# A minibinder at the sheet edge of a DUF6894 protein

The starting design is a 74-residue minibinder that lays a strand and a helix against its target, a DUF6894 domain-containing protein from Methylobacteriaceae.

Target sequence: MTLPRYYFDIEDETVVPDTEGRVLPDRAAARIEALARGADFAADPEKLGGAGVVVVTVRDAPDRVVMRLRLVCQIEDLVD

Starting design: DFNFELPWNENGFVEVFVDMSKDKSEITVTVLFVPDPGGKPPTIEEISKVVHEVLLRVAKIVKEKEEEEEEENN

Predicted structure:
Amino acid sequence: MTLPRYYFDIEDETVVPDTEGRVLPDRAAARIEALARGADFAADPEKLGGAGVVVVTVRDAPDRVVMRLRLVCQIEDLVD
Amino acid sequence: DFNFELPWNENGFVEVFVDMSKDKSEITVTVLFVPDPGGKPPTIEEISKVVHEVLLRVAKIVKEKEEEEEEENN
């Protein structure tokens, strides 16, 4: 029995597919990894500046999505 | 589901809302920058730094909640 391999695709204006993946023990670990991947993406202002929404899609097979993290960044409008 | 606030500088604060489905397969993290009256909007570098810190904080909280749920189920 082998541990599952999870893939973390990141999308803002374009999709950056994860072709390598990472072996993690379960979905709880994959959830934490998805948040970490989103955090790393956000740490680069050039990547974050393109859109107000970033989606990290977690797959455990080529076309089986098991989890989605959606990051929504909004700025409260100071003018009417 | 939970929320919290962070200062982003002396010009305002950030509200964070985390919504999770029951099976935790769908997570939405909303980061709302709230400038003070007369304040300037955040720069992209400020947004990036805050969002990075927010997601790290969310990961810690989610991990703690998952550990608590495992203890309750045993």

The binder's third strand pairs with the target's strand from Arg68 to Glu76 through backbone hydrogen bonds. Beside it, the binder's helix covers the target's helical face from Ala28 to Leu48, enclosing nonpolar target residues such as Leu35 and Leu71. All structures and binding outcomes here are computed predictions, untested by experiment.

Each mutant carries several changes to the running best, initially the starting design, so its outcome belongs to the whole set.

## Around the target's Arg31

The first mutant changes Ser25 to Ala, Glu26 to Lys and Glu66 to Asp, which makes for an essentially unchanged binder in the prediction. Ala25 keeps the backbone bond to the target's Arg68, while Lys26 gives up the salt bridge to it. The shorter Asp66 still pairs with the target's Arg31 but no longer reaches its Ala28. The Arg68 salt bridge thus appears dispensable, and the starting design stays.

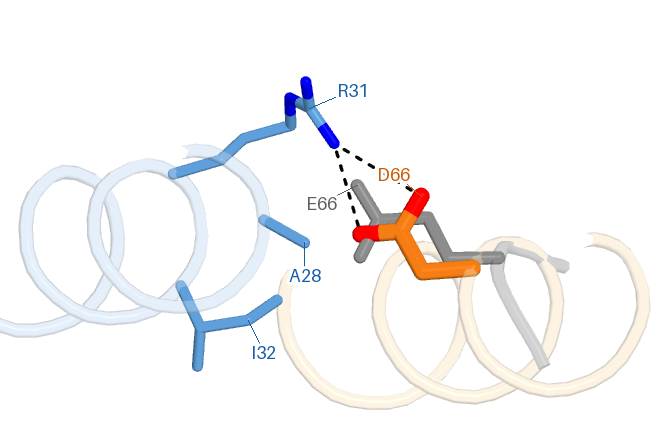
Glu66 to Asp beside the target's Ala28, Arg31 and Ile32, with the old side chain gray, the new one orange and target residues blue. These views use one predicted model apiece and draw its polar contacts as dashes; only those that persist from model to model count as bonds in the text.

With Ile27 to Val, Leu55 to Asn and Glu66 to Tyr, the predicted grip loosens. Val27 falls short of the target's Arg31, and Tyr66 loses the salt bridge to that residue without finding another partner. Asn55 leaves the target's Gly38 and places a polar amide against its Ala39 and Leu71. Burying an amide among nonpolar groups is usually costly, though any of these changes could contribute.

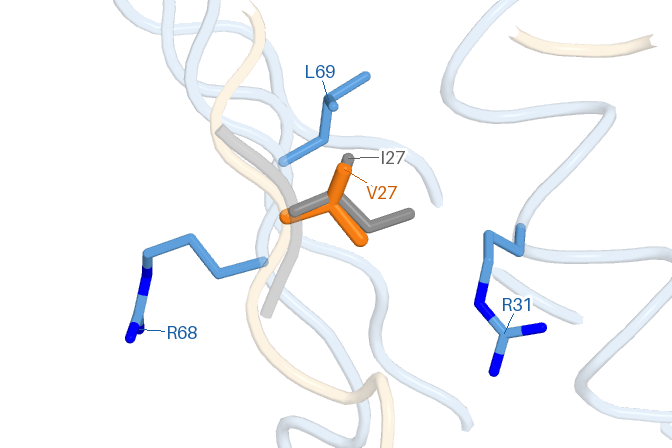
Ile27 to Val, with the target's Arg31, Arg68 and Leu69.

## The two ends of the interface

Changing Leu32 to Asp, Ile44 to Lys and His52 to Ala seems to do nothing to predicted binding. Asp32 sets a negative charge near the target's Glu76, and Lys44 gives up close contact with its Pro45 and Leu48. Ala52 still touches the target's Ala39 and Ala43, but loses the hydrogen bond to Ala39. The contacts do not explain why these apparent losses are tolerated.

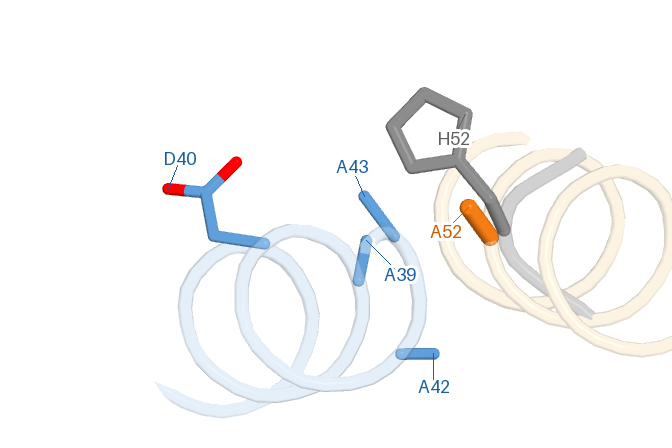
His52 to Ala, with the target's Ala39, Ala42 and Ala43.

The computed effect of Asp1 to Gly, Asp36 to Tyr and Glu66 to Gln is an improvement in binding. Positions 1 and 36 have no lasting contact with the target before or after. Gln66 trades the salt bridge with the target's Arg31 for a hydrogen bond, and also bonds to the backbone of its Ala28. An amide can donate as well as accept hydrogen bonds, which a carboxylate cannot, so Gln66 is a plausible but unproven source of the gain. All three changes enter the running best.

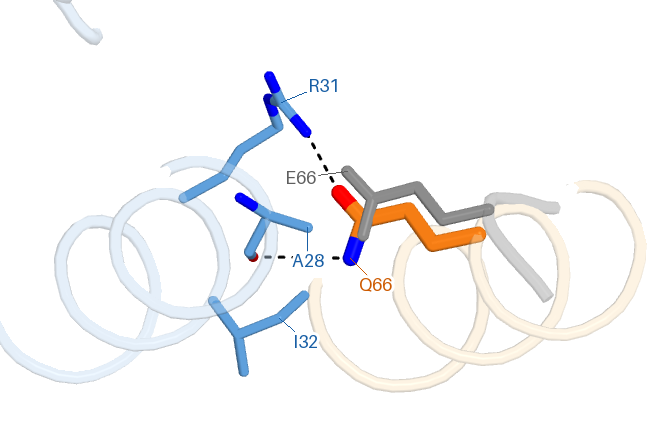
Glu66 to Gln, with the target's Ala28, Arg31 and Ile32.

Combining Phe33 to Leu, Lys63 to Leu and Gln66 to Phe makes for a far worse predicted binder. Leu33 loses contact with the target's Ile75 and the backbone pairing with its Glu76. At the opposite end, Phe66 cannot supply glutamine's hydrogen bonds and disengages, while Leu63 meets the target's Ile32 as lysine does. Weakening both ends together may explain the size of the drop.

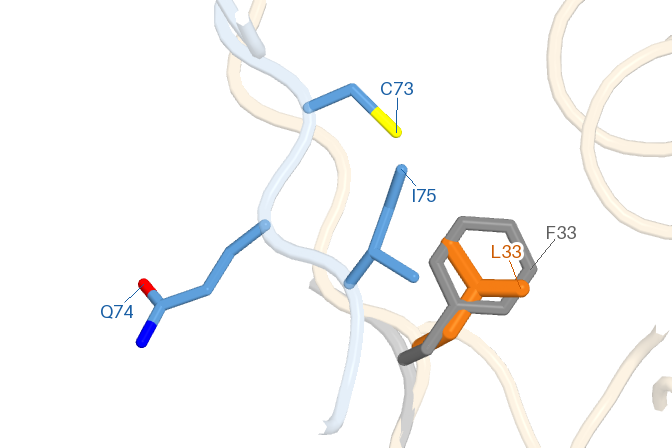
Phe33 to Leu, with the target's Cys73, Gln74 and Ile75.

## Along the paired strands

With Val29 to Phe, Val34 to Glu and Glu45 to Lys, the modelled grip loosens sharply. Phe29 keeps valine's backbone bonds and reaches beyond the target's Leu71 to its Leu35 and Leu69. However, the binder's Val51 and Val58 lose the target's Cys73 and Leu35 respectively, suggesting that the ring wedges the helix away. Glu34 gains contact with the target's Leu78, and Lys45 stays against its Pro45. A side chain can touch more of the target while the design as a whole suffers.

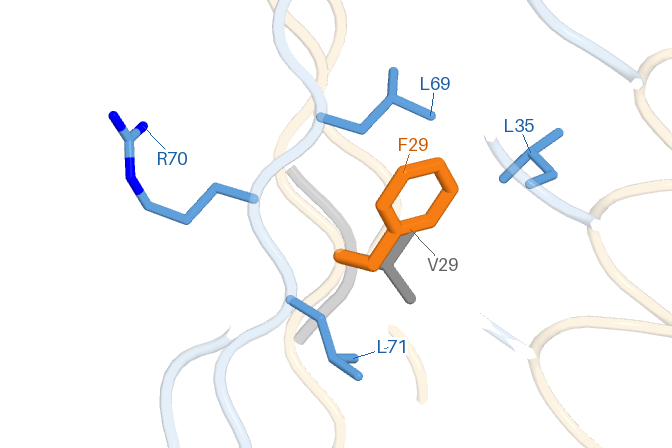
Val29 to Phe, with the target's Leu35, Leu69 and Leu71.

Changing Leu32 to Asn, Pro35 to Ile and Ile44 to Lys seems to help predicted binding. Asn32 replaces leucine's packing with a hydrogen bond to the target's Glu76. Proline at 35 only grazes the target's Glu76 and Leu78, whereas Ile35 pairs with both through its backbone, and the binder's Val34 settles against Leu78. Proline lacks a backbone NH, so replacing it probably lets the pairing run farther. Lys44 again makes little contact. This mutant becomes the running best.

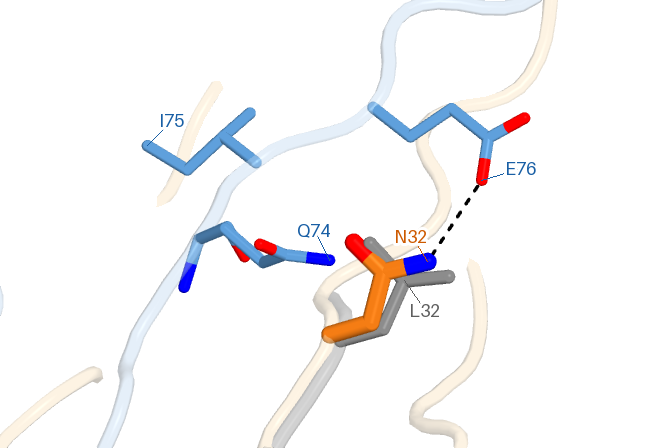
Leu32 to Asn, with the target's Gln74, Ile75 and Glu76.

## The alanine patch on the target's helix

Judged against the new running best, the predicted effect of Glu15 to Asp, Thr30 to Val and His52 to Ser is neutral. Asp15 withdraws a like charge from the target's Glu76, while Val30 keeps the target's Gln74 but loses its Val72. Ser52 preserves histidine's hydrogen bond to the backbone of the target's Ala39 and rests against its Ala42 and Ala43. Small gains and losses may cancel.

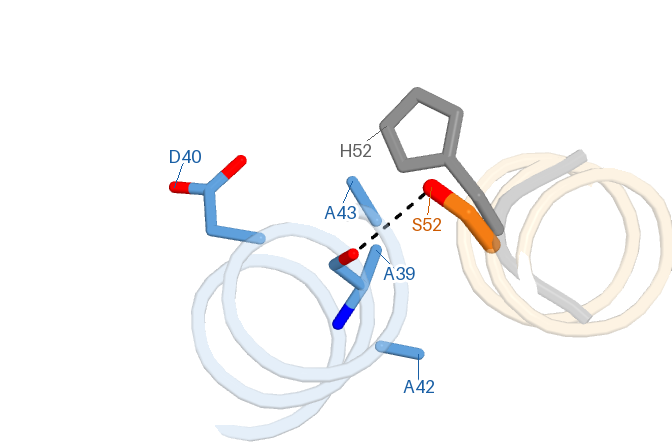
His52 to Ser, with the target's Ala39, Ala42 and Ala43.

Asn3 to Ser, His52 to Ser and Glu53 to Ser make for a binder of about the same expected strength. Positions 3 and 53 hold no steady contact in either form, and Ser52 again bonds to the target's Ala39. This cleaner comparison suggests that a small hydroxyl can stand in for the histidine ring.

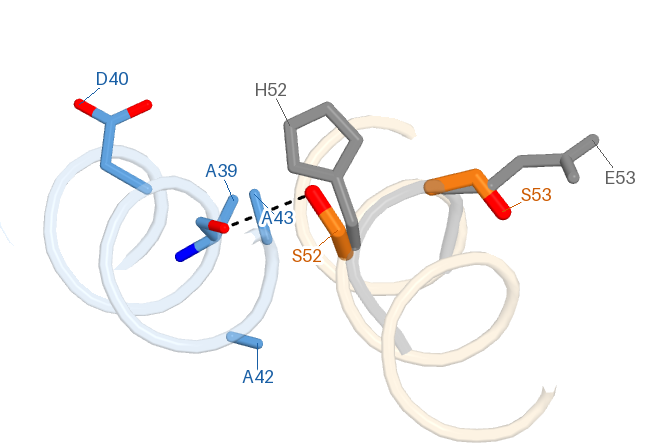
His52 to Ser and Glu53 to Ser, with the target's Ala39, Asp40, Ala42 and Ala43.

With Pro41 to Glu, His52 to Ser and Val54 to Ala, the computed grip neither tightens nor loosens. Unlike proline, Glu41 reaches from its loop to the target's Ile75 and Asp77, but repulsion from the aspartate may offset that contact. Ser52 behaves as before, and the binder's position 54 stays off the interface. None of these Ser52 mutants is carried forward.

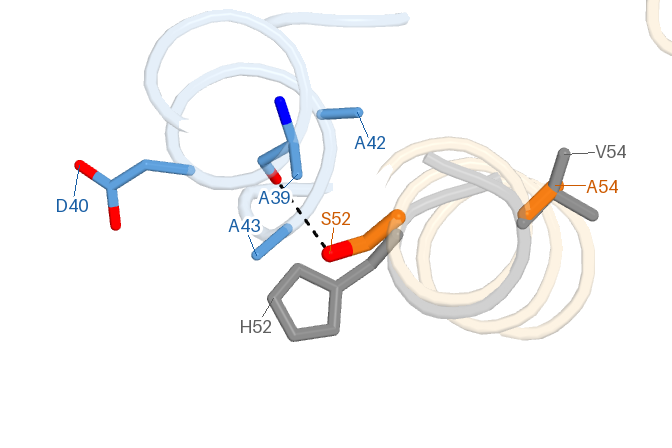
His52 to Ser and Val54 to Ala, with the target's Ala39, Asp40, Ala42 and Ala43.

## The core between strand and helix

Changing Val31 to Phe, Phe33 to Glu and Ile47 to Val seems to hurt modelled binding. The backbone pairing survives, Phe31 gains the target's Cys73, and position 47 remains marginal. Yet the target's Ile75 loses its contacts with binder positions 33 and 42, and its Leu71 loses the binder's Val51. Glutamate is probably a poor cover for isoleucine, and the ring at 31 may crowd the core.

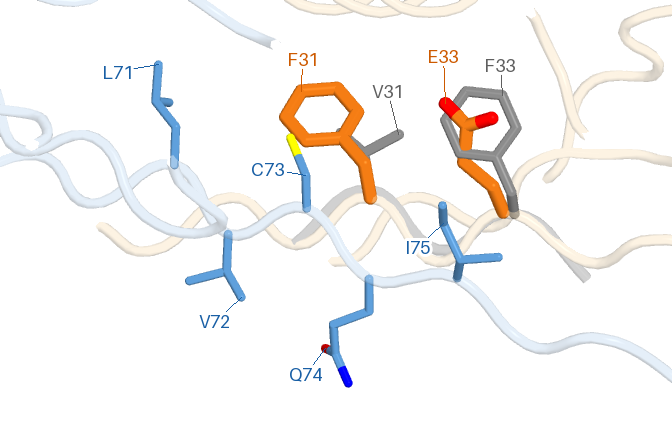
Val31 to Phe and Phe33 to Glu, with the target's strand from Leu71 to Ile75.

The effect of Glu26 to Ala, Glu45 to Tyr and Ser48 to Trp is a reduction in predicted binding. Serine at 48 bonds to the backbone of the target's Ala42 and Ala43. Tryptophan exchanges those bonds for nonpolar contact with the target's Ala42, Leu48, Val54 and Leu71. Tyr45 still lies on the target's Pro45, and Ala26 drops the salt bridge to its Arg68. Since the first mutant tolerates losing that bridge, Trp48 is the likelier cause.

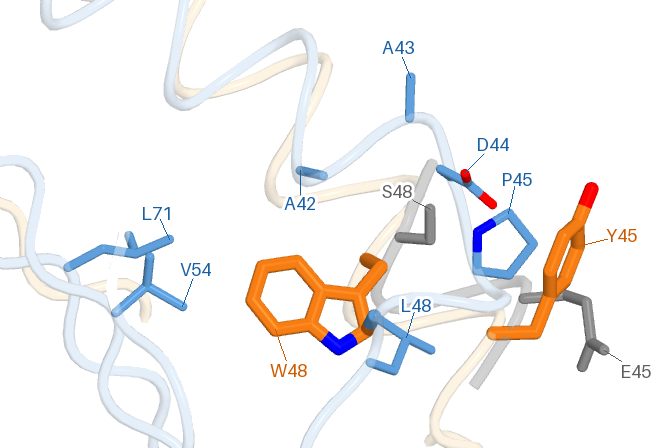
Ser48 to Trp and Glu45 to Tyr, with target residues including Ala42, Ala43, Pro45 and Leu48.

Val29 to Ala, Val31 to Met and Val51 to Glu make for a worse binder in the prediction. Ala29 no longer reaches the target's Leu71, while Glu51 brings a charge against that leucine and loses the target's Ala42. Met31 adds contact with the target's Cys73, and the binder's Lys44 engages its Leu48. These gains apparently cannot repay a thinner, more polar core.

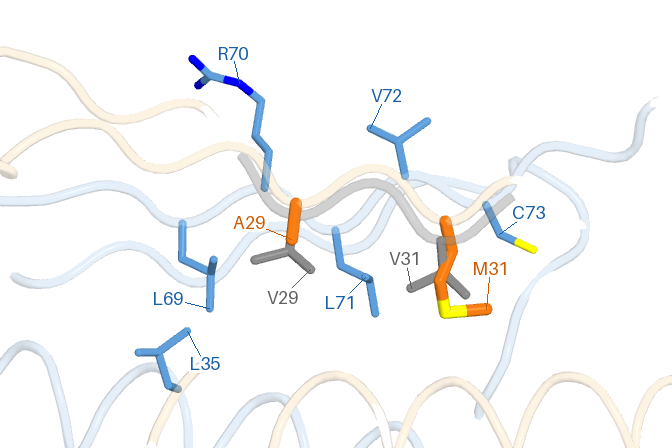
Val29 to Ala and Val31 to Met, with the target's Leu35 and its strand from Leu69 to Cys73.

## The ends and outer face of the binder's strand

With Ile35 to Val, Ile47 to Met and His52 to Tyr, the predicted grip stays about the same. Val35 retains the backbone pairing with the target's Glu76 and Leu78, as expected if the main chain is what matters there. Met47 gains the target's Cys73 and Ile75, while Tyr52 stays on the alanine patch without histidine's hydrogen bond. The running best stands.

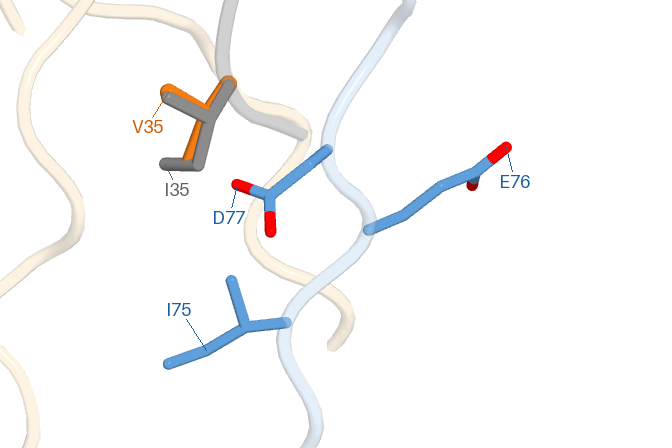
Ile35 to Val, with the target's Ile75, Glu76 and Asp77.

Changing Ile27 to Arg, Lys44 to Arg and Gln66 to Met seems to hurt computed binding badly. Arg27 puts a positive charge beside the target's Arg31, where isoleucine offers a nonpolar surface. Met66 still touches the target's Ala28 but forms none of glutamine's hydrogen bonds. Nearby, the binder's Lys24 loses its bond to Arg31, and its Glu26 loses the salt bridge to the target's Arg68. Disruption of this corner probably outweighs Arg44's closer contact with the target's Pro45.

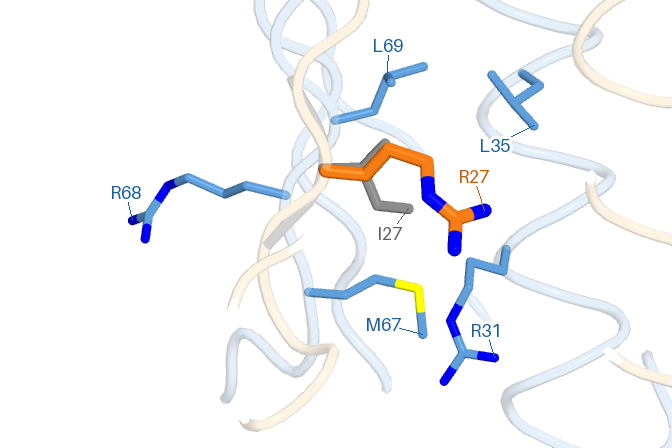
Ile27 to Arg, with the target's Arg31, Leu35, Arg68 and Leu69.

The predicted effect of Asn3 to Ser, Thr30 to Val and Asn32 to Leu is neutral. Position 3 remains out of contact, and Val30 only brushes the target's Val72 and Gln74, where threonine sits closely. Leu32 gives up the hydrogen bond to the target's Glu76 and leans on its Gln74 and Ile75. Restoring leucine at no evident cost suggests that the earlier gain owes more to replacing Pro35 than to Asn32.

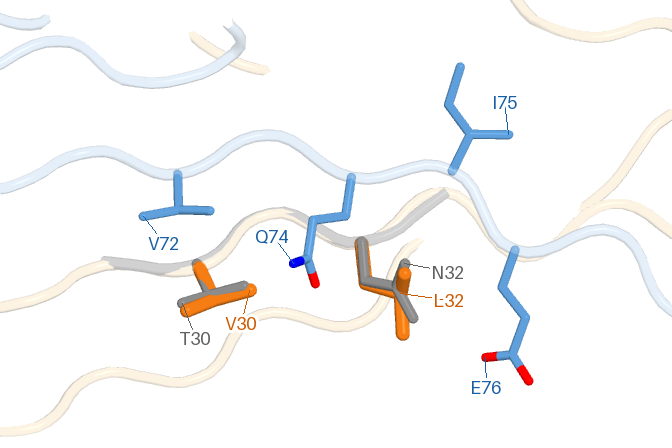
Asn32 to Leu and Thr30 to Val, with the target's Val72, Gln74, Ile75 and Glu76.

## The whole interface

The best design overall carries Asp1 to Gly, Asp36 to Tyr and Glu66 to Gln, together with Leu32 to Asn, Pro35 to Ile and Ile44 to Lys. It is predicted to bind far better than the start, and its interface is modelled with confidence.

Final design: GFNFELPWNENGFVEVFVDMSKDKSEITVTVNFVIYPGGKPPTKEEISKVVHEVLLRVAKIVKEKQEEEEEENN

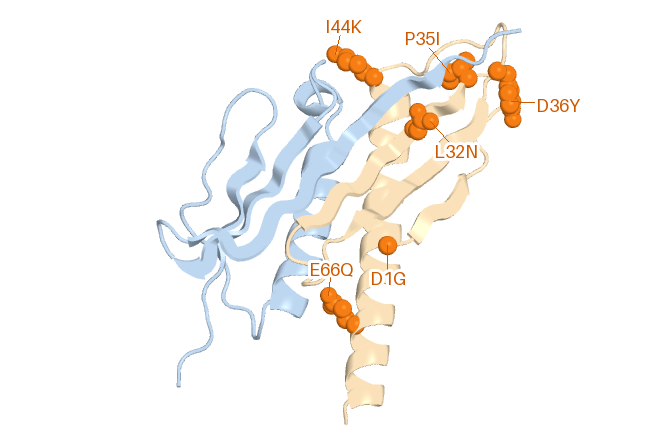
The final complex, with the target pale blue, the binder pale orange and side chains that differ from the start as orange spheres.

The predictions favor a binder that pairs with the target's edge from Arg68 through Leu78, using the backbone of positions 25, 27, 29, 31, 33 and 35, with isoleucine or valine rather than proline at 35. They favor a fitted nonpolar core: the binder's Ile27 against the target's Arg31 and Leu69, Val29, Val51 and Leu55 around the target's Leu71, and Phe33 over its Ile75. On the binder's helix, they favor a small hydrogen-bonding serine at 48 and glutamine at 66. Binder positions 30, 32 and 52 are more forgiving.

What to avoid is inferred from changes made in groups. The poorer predictions accompany positive charge at 27, polar or charged side chains at 51 and 55, a much larger or smaller residue at 29, extra bulk at 31 or 48, loss of the ring at 33, and aromatic or nonpolar residues at 66.